# Editing an antibody against a four-helix bundle copper-binding protein

The antibody covers a mostly helical surface on a bacterial four-helix bundle copper-binding protein. Along this surface lie a hydrophobic patch, an acidic stretch, and a run of alanines beside basic residues. All structures and outcomes here are computed predictions, and no affinity has been measured.

Target sequence: MYMPIGNSFRFTAIKKYQSYKINLMNHEELISTLNECANYCNHCADACLEEDHIQMMVTCIRYDRMCAEVCSSLAKLLSINVPSQKLMALVEYCKNLCASCAEECSSHEAQHCQNCAAACKRCVDACSKFLYNH

Starting antibody Fv: VH: QVHLQQSGAELMKPGASVKISCKATGYDLSKFFLEWVKQRPGHGLEWLGEIFQNMRAVHYNEKFKGKATFTTDTSSNTAYMQLSSLTSEDSAVYYCSRFDVAQGKHYWGQGTSVTVSS VL: DIVMTQATPSIPVTPGESVSISCRSNKSLDDFFGHTPLYWFLQRPGQSPRLLIFRASNRLSGVPDRFSGSGSGTAFTLRISRVEAADVGIYFCLQRLVLPRTFGAGTKLELK

A model of the two together, with the target as the first chain:
């Protein structure tokens, strides 16, 4: 006995649409977090140039500049239709880089460093969630 | 001069909730991460998590998620940690801390002892 | 989570001796740029922990030069030369490479 196609098809389509929305939401969250992190890192690197003892800020500037580039690049790649599996290594690299940047920036009293550290930790969380779900 | 002053010792019954305060003086609490640490006799130190109010950042150690809740009150420059559904495993000294090596100092509260008795 | 292991729970010492306290991690603590976010604390009886060494080998300002840290990767050492009575207490290592932050179980330094 053949089941009515209308009811079975609608249920299957609803489940696929809901799964698709959940995946899209995960990418949008990570993309937004990465772009925000890149902005905080670029600002922090620039603000570090205004500190009186710039020699003490060299490591922070380097972490900030690299973190900003990697975060921005990953956000762009996540914005195109690339299979998530192809990006896993870059996401893990980005996560580890953001963690190092966060630790370095949090060691400086300057507000731009503290704010950057928080943004980088949010990025670590978003990368970890992405890695766990894929 | 940065200082973290914690609330006094608490004697609690199982199943209750307790809220520990950490008042900051000498800086604006909302502008930095504040960390919470648990110390049980013979178990060493466990990091519970951290909060940074102005950046809306809160991180919990997964082991304590749902057990501990962090909040801040900007008007009184005070951080709070609430422990819910207390058990004997929650009997410990709890510290608030601001980790800051750039000033050549780290800042710890004096600790708050929580004792959960049956 | 990164597990920090201090295999020796207690070390008895005589004042004037040198001592080494070991700490190991189950994963490398070296970060992307070759820095090592490993920290050493001393907790004296009845006191809050006090930071001694940051980033594996750097002494905090005001910490005597007889304290030194070394190590990278997964193995770390705190060395105390010419131990004094004020050095008694429990020494903890802490990793800050990833969340959650994790501590070693501690090594108690006590006078013979």
């Amino acid at each position: 006995m053949y089941m009515p196609i209308g009811n079975s098809f609608r249920f299957t389509a609803i489940k696929k649409y809901q799964s698709y929305k959940i995946n899209l939401m995960n990418h949008e969250e990570l993309i937004s977090t990465l772009n925000e992190c890149a902005n905080y890192c670029n600002h922090c690197a620039d603000a570090c140039l205004e500190e009186d003892h710039i020699q003490m800020m060299v490591t922070c500037i380097r972490y900030d500049r690299m973190c900003a580039e990697v975060c921005s690049s990953l956000a762009k790649l996540l914005s195109i239709n690339v299979p998530s599996q192809k990006l896993m290594a870059l996401v893990e690299y980005c996560k580890n880089l953001c963690a190092s940047c966060a630790e370095e920036c949090s060691s400086h009293e300057a507000q731009h460093c503290q704010n950057c550290a928080a943004a980088c930790k949010r990025c670590v969380d978003a990368c970890s969630k992405f890695l766990y779900n894929h | 001069q940065v200082h973290l002053q914690q609330s006094g010792a608490e004697l609690m019954k199982p199943g209750a909730s307790v809220k520990i305060s950490c008042k900051a003086t000498g800086y604006d609490l909302s502008k930095f991460f504040l960390e919470w640490v648990k110390q049980r006799p013979g178990h060493g130190l466990e990091w519970l998590g951290e909060i940074f109010q102005n950046m809306r950042a809160v991180h919990y150690n997964e082991k304590f998620k749902g057990k501990a809740t962090f909040t801040t009150d900007t008007s009184s420059n005070t951080a709070y940690m609430q422990l819910s559904s207390l058990t004997s495993e929650d009997s410990a000294v709890y510290y608030c801390s601001r980790f800051d090596v750039a000033q050549g100092k780290h800042y710890w509260g004096q600790g708050t002892s929580v004792t959960v008795s049956s | 989570d990164i597990v920090m292991t201090q295999a020796t729970p207690s070390i008895p010492v005589t004042p004037g001796e040198s001592v080494s306290i070991s700490c190991r991690s189950n994963k490398s603590l070296d970060d992307f740029f070759g820095h090592t976010p490993l920290y050493w604390f001393l907790q004296r009886p009845g006191q809050s922990p006090r930071l001694l060494i940051f980033r594996a080998s750097n002494r905090l300002s005001g910490v005597p030069d007889r304290f030194s840290g070394s190590g990278s990767g997964t193995a770390f050492t705190l060395r105390i030369s010419r131990v004094e009575a004020a050095d008694v207490g429990i020494y903890f290592c802490l990793q800050r490479l990833v969340l959650p932050r994790t501590f070693g179980a501690g090594t108690k330094l006590e006078l013979k």

Numbering is sequential along each chain. Antibody residues are marked heavy-chain or light-chain, and the residues they contact belong to the target. Each mutant is built on the running best and compared with it.

## 1. Light-chain Y39F

Light-chain Y39, in CDR-L1, hydrogen-bonds to the target's E103. With Y39F, predicted binding is essentially unchanged, and the starting design remains the running best.

Lacking the hydroxyl, phenylalanine only grazes E103, and light-chain D31 stops resting against S100. The hydrogen bond appears dispensable, perhaps because light-chain arginines also pair with E103.

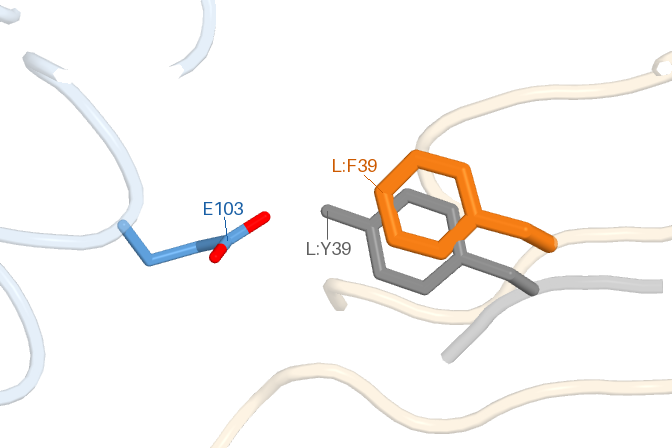
Light-chain Y39F near E103, with the old side chain in gray, the new one in orange and target residues in blue. In every panel, a dashed line is a polar contact in that particular model; the text counts only contacts that most of the models share.

## 2. Heavy-chain F52H and light-chain H35R

Heavy-chain F52, in CDR-H2, lies against Q114 and A118, while light-chain H35 skims T59 and Y63. The mutant is predicted to bind far worse and is dropped.

No reliable placement on the target emerges, so there are no new contacts to read. Polar histidine may suit the alanine surface poorly, but this mutant cannot separate the two edits.

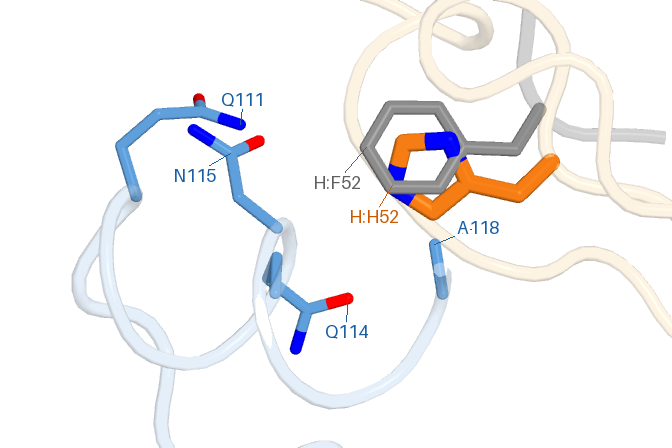
Heavy-chain F52H with the target's Q111, Q114, N115 and A118.

## 3. Heavy-chain F52W

The same phenylalanine over Q114 and A118 now changes alone, to tryptophan. Computed binding goes down sharply, and the edit is discarded.

Again the antibody has no dependable pose. Aromatic character is evidently not enough, and the site probably needs something close to phenylalanine's size and shape.

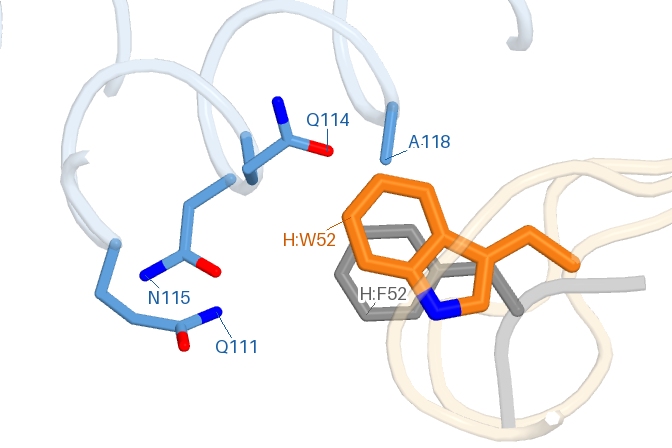
Heavy-chain F52W beside the target's Q111, Q114, N115 and A118.

## 4. Heavy-chain A57L

Heavy-chain A57, also in CDR-H2, makes no consistent contact with the target. A57L is predicted to be beneficial and becomes the running best.

Leucine reaches A118 and K121. Heavy-chain M55 adds contact with A119 and R122, and heavy-chain F33 with S106. The longer side chain likely fills empty space, covering the alanine's methyl group and the nonpolar stem of the lysine.

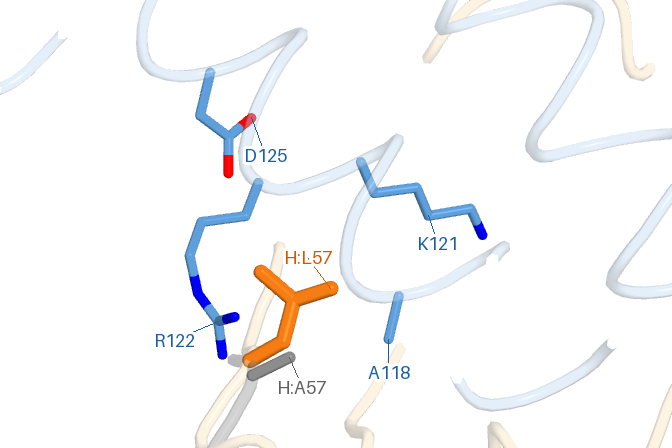
Heavy-chain A57L with the target's A118, K121, R122 and D125.

## 5. Heavy-chain R56N/V101A and light-chain F33W

Heavy-chain R56 and V101 only brush R122 and S107, respectively. Light-chain F33 sits against R62, Y63 and M66. Together the edits are predicted to be neutral, and none is kept.

The new heavy-chain residues remain marginal, and tryptophan meets the same partners as phenylalanine. This patch seems to accept a larger ring without rewarding it.

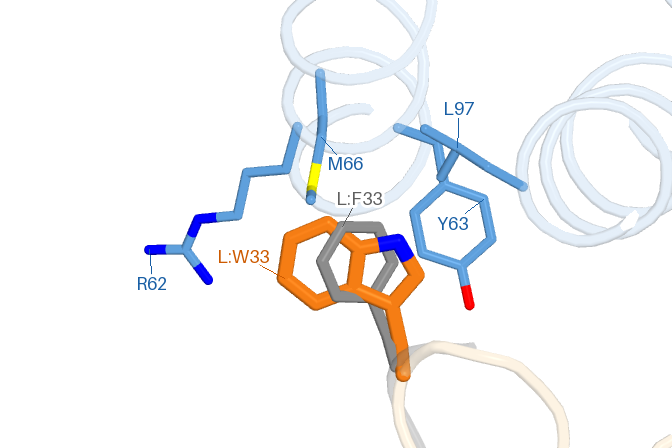
Light-chain F33W with the target's R62, Y63, M66 and L97.

## 6. Heavy-chain F52H/V101L and light-chain F33L

Heavy-chain F52 covers Q114 and A118, heavy-chain V101 grazes S107, and light-chain F33 meets R62, Y63 and M66. Predicted binding is much weaker, so the running best stands.

The mutant cannot be placed with confidence. Replacing heavy-chain F52 is the likeliest cause, given mutants 2 and 3, which leaves the effect of either leucine unknown.

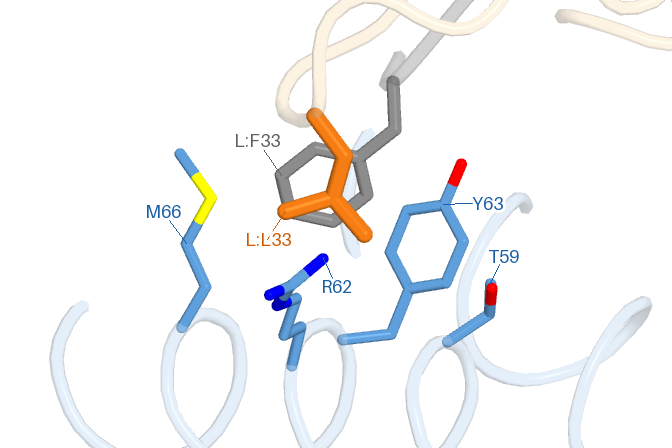
Light-chain F33L near the target's T59, R62, Y63 and M66.

## 7. Heavy-chain F99E and light-chain H35R

Heavy-chain F99, in CDR-H3, lightly touches E103 and S106. Light-chain H35 now rests on T59 and hydrogen-bonds to Y63. Computed binding goes up, and both edits enter the running best.

The new arginine forms a salt bridge with E104, while the glutamate only skims S106. Light-chain R55 gains a salt bridge to E103, and light-chain D31 moves its hydrogen bond from Y63 to S100. Added positive charge facing the acidic stretch is a plausible explanation, although neither edit is isolated. The result also points to F52H as the main trouble in mutant 2.

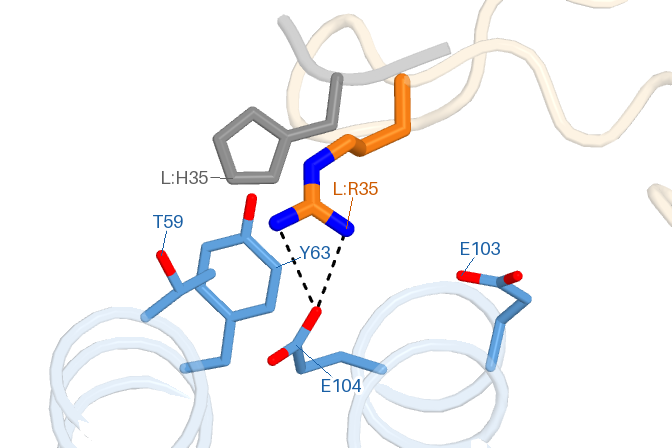
Light-chain H35R with the target's T59, Y63, E103 and E104.

## 8. Heavy-chain V101G and light-chain D31N/P37L

Heavy-chain V101 has slight contact with S107. Light-chain D31 hydrogen-bonds to S100, and light-chain P37 just reaches E103. This mutant is predicted to bind better, and all three edits carry forward.

Asparagine keeps the S100 bond, leucine settles against E103, and glycine makes no regular contact. Hydrogen bonds from heavy-chain A102 to S107 and from light-chain Y39 to E103 disappear. Removing a negative charge near the acidic stretch and filling space beside E103 may outweigh those losses, but the credit belongs to the set.

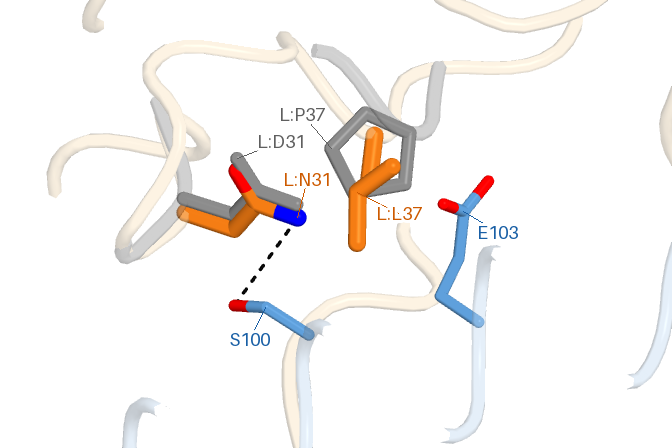
Light-chain D31N/P37L with the target's S100 and E103.

## 9. Light-chain R101D

Light-chain R101, in CDR-L3, sits close to the similarly charged K121. Reversing its charge leaves computed binding about level, and the arginine stays.

Aspartate removes the apparent repulsion but finds no stable partner, possibly because it is too short to reach the lysine.

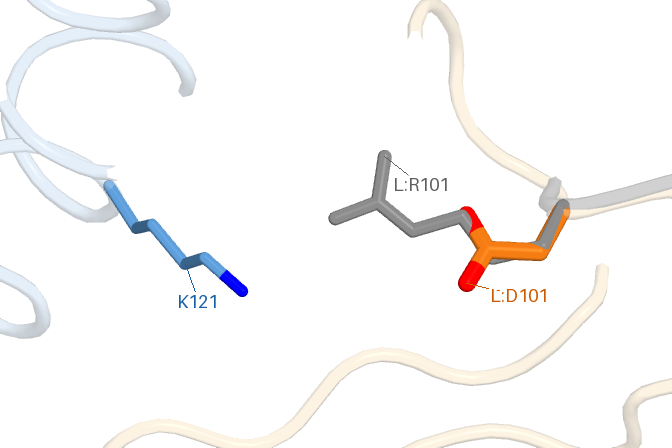
Light-chain R101D near the target's K121.

## 10. Heavy-chain F32K/E50G and light-chain R35K

Heavy-chain F32 lies against E109 and Q114, and heavy-chain E50 forms a salt bridge with K121. Light-chain R35 now pairs with both E103 and E104. The combination is predicted to be strongly deleterious and is set aside.

Heavy-chain K32 gains a salt bridge to E109 and still touches Q114, but glycine abandons K121, and heavy-chain F33 loses A117 and A118. Light-chain K35 touches T59 and keeps E104 but not E103. Heavy-chain E99 also comes close to the like-charged E103. The new salt bridge seemingly cannot offset these changes, though no single edit can be blamed.

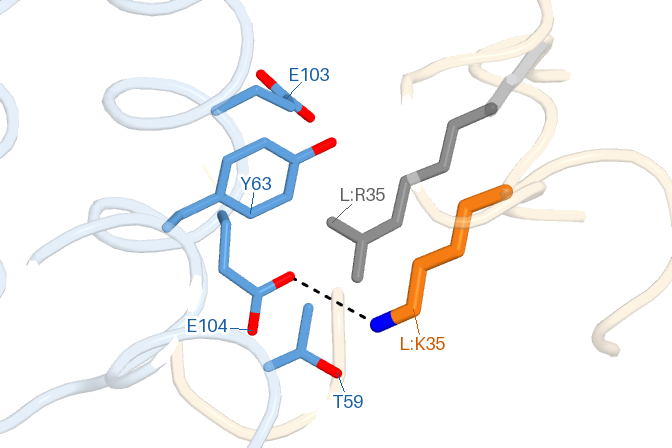
Light-chain R35K with the target's T59, Y63, E103 and E104.

## 11. Light-chain F32L

Light-chain F32 nestles against M66, Y93, N96 and L97, and its backbone hydrogen-bonds to S100. F32L is predicted to be neutral and is not adopted.

Leucine retains Y93, N96 and L97 while giving up M66 and the backbone bond. A smaller hydrophobic side chain apparently covers enough of this patch.

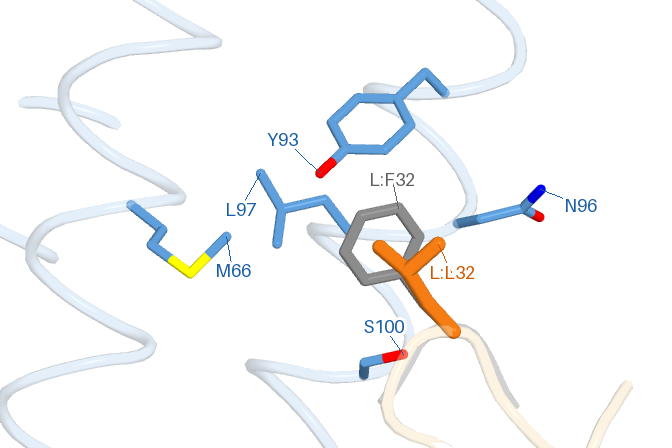
Light-chain F32L with the target's M66, Y93, N96, L97 and S100.

## 12. Heavy-chain F52N and light-chain R35Y/R55Q

Heavy-chain F52 rests on Q114 and A118, while light-chain R35 and R55 each form salt bridges with E103 and E104. Computed binding falls steeply, and the running best is retained.

No trustworthy pose remains to inspect. Losing the phenylalanine could suffice, and removing both positive charges may add to the damage.

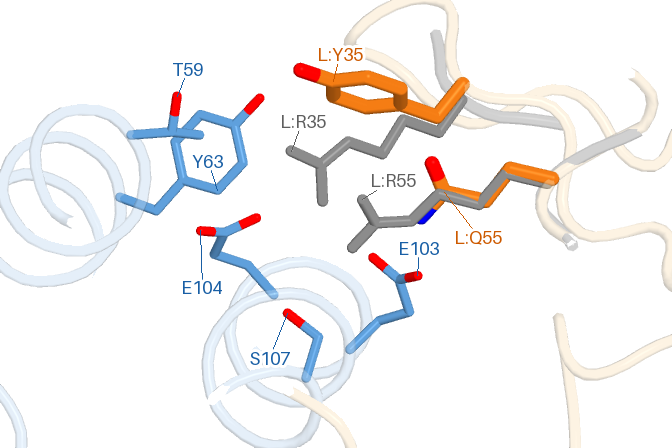
Light-chain R35Y/R55Q overlaid on the running best's pose, with the target's T59, Y63, E103, E104 and S107.

## 13. Heavy-chain K31E and light-chain R35L/R55T

Heavy-chain K31 leans on Q111 and makes a backbone hydrogen bond to it. Light-chain R35 and R55 pair with E103 and E104. Predicted binding is far weaker, and none of the edits survives.

The antibody shifts on the target, none of the new residues holds a contact, and heavy-chain L57 leaves K121. Heavy-chain F52 is intact here, which suggests that the arginines help anchor the pose. K31E may contribute too, since every edit makes the antibody more negative toward a partly acidic surface.

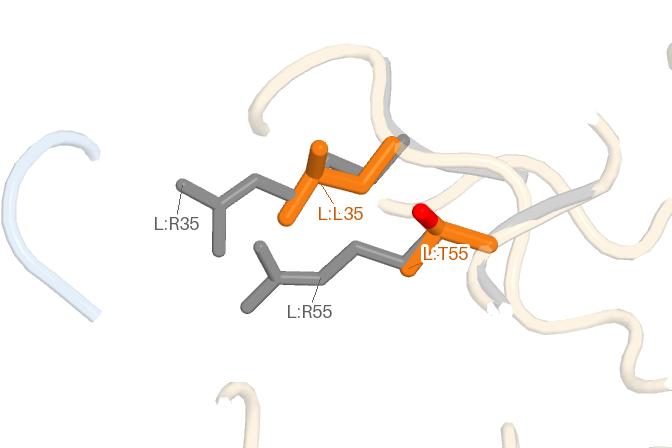
Light-chain R35L/R55T, with the running best overlaid on the mutant's pose and no target residues drawn.

## 14. Light-chain F33Y

Light-chain F33 now contacts Y63, M66, L97 and S100. With tyrosine there, the antibody is predicted to bind about as well, and phenylalanine stays.

The ring keeps the same neighbors, and its hydroxyl gains no hydrogen bond to the target. As with tryptophan, the patch appears tolerant of a different aromatic residue.

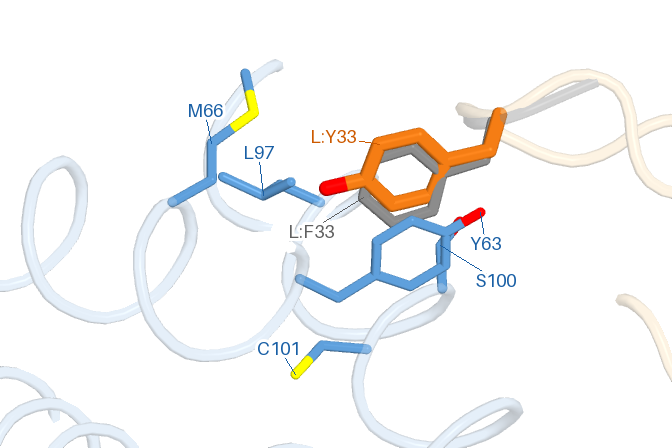
Light-chain F33Y with the target's Y63, M66, L97, S100 and C101.

## 15. Heavy-chain A102L and light-chain R35P/L37I

Heavy-chain A102 touches S107, light-chain R35 pairs with E103 and E104, and light-chain L37 lies against E103. The mutant is predicted to bind worse and is not kept.

Heavy-chain L102 adds H108 and isoleucine holds on to E103, but proline loses the salt bridges. Light-chain F32 also loses its backbone bond to S100, and light-chain F33 leaves L97 and S100. Proline may both remove a useful charge and distort CDR-L1, though its effect is not isolated.

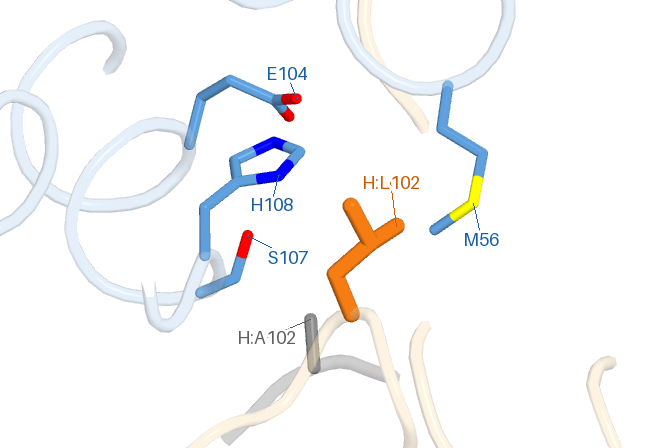
Heavy-chain A102L with the target's M56, E104, S107 and H108.

## What this target wants

The overall best is mutant 8, carrying heavy-chain A57L/F99E/V101G and light-chain D31N/H35R/P37L. Its interface is modelled with confidence, and its predicted binding is far stronger than that of the starting design.

Final sequence: VH: QVHLQQSGAELMKPGASVKISCKATGYDLSKFFLEWVKQRPGHGLEWLGEIFQNMRLVHYNEKFKGKATFTTDTSSNTAYMQLSSLTSEDSAVYYCSREDGAQGKHYWGQGTSVTVSS VL: DIVMTQATPSIPVTPGESVSISCRSNKSLDNFFGRTLLYWFLQRPGQSPRLLIFRASNRLSGVPDRFSGSGSGTAFTLRISRVEAADVGIYFCLQRLVLPRTFGAGTKLELK

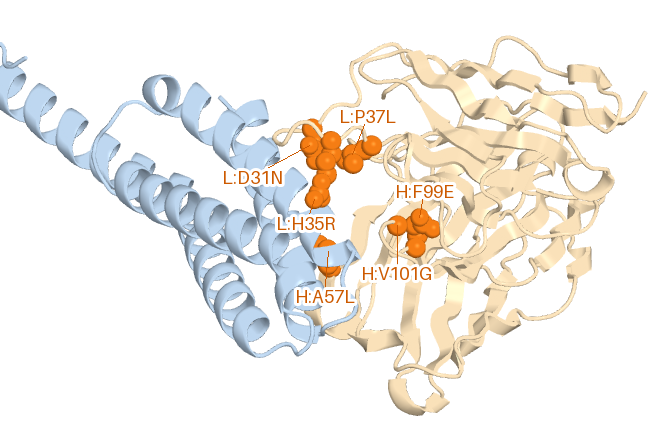
The final complex, with the target in pale blue, the antibody in pale orange and side chains that differ from the start as orange spheres.

Around the target's A118, the predictions favor well-fitted hydrophobic side chains: heavy-chain F52 and L57, supported by F33 and M55. The first two have the clearest evidence, from single edits. Heavy-chain E50 supplies a negative partner for K121.

At the target's E103 and E104, they favor light-chain arginines at 35 and 55, with neutral N31 and hydrophobic L37 nearby, although this evidence comes from combined edits. The patch around M66 and L97 is more forgiving, accepting phenylalanine or leucine at light-chain 32 and various aromatic rings at light-chain 33.

The predictions argue against replacing heavy-chain F52, removing the positive charges opposite the acidic stretch, or giving up heavy-chain E50 and F32 together with light-chain R35. They show little response to removing the hydroxyl of light-chain Y39 or reversing the charge of light-chain R101.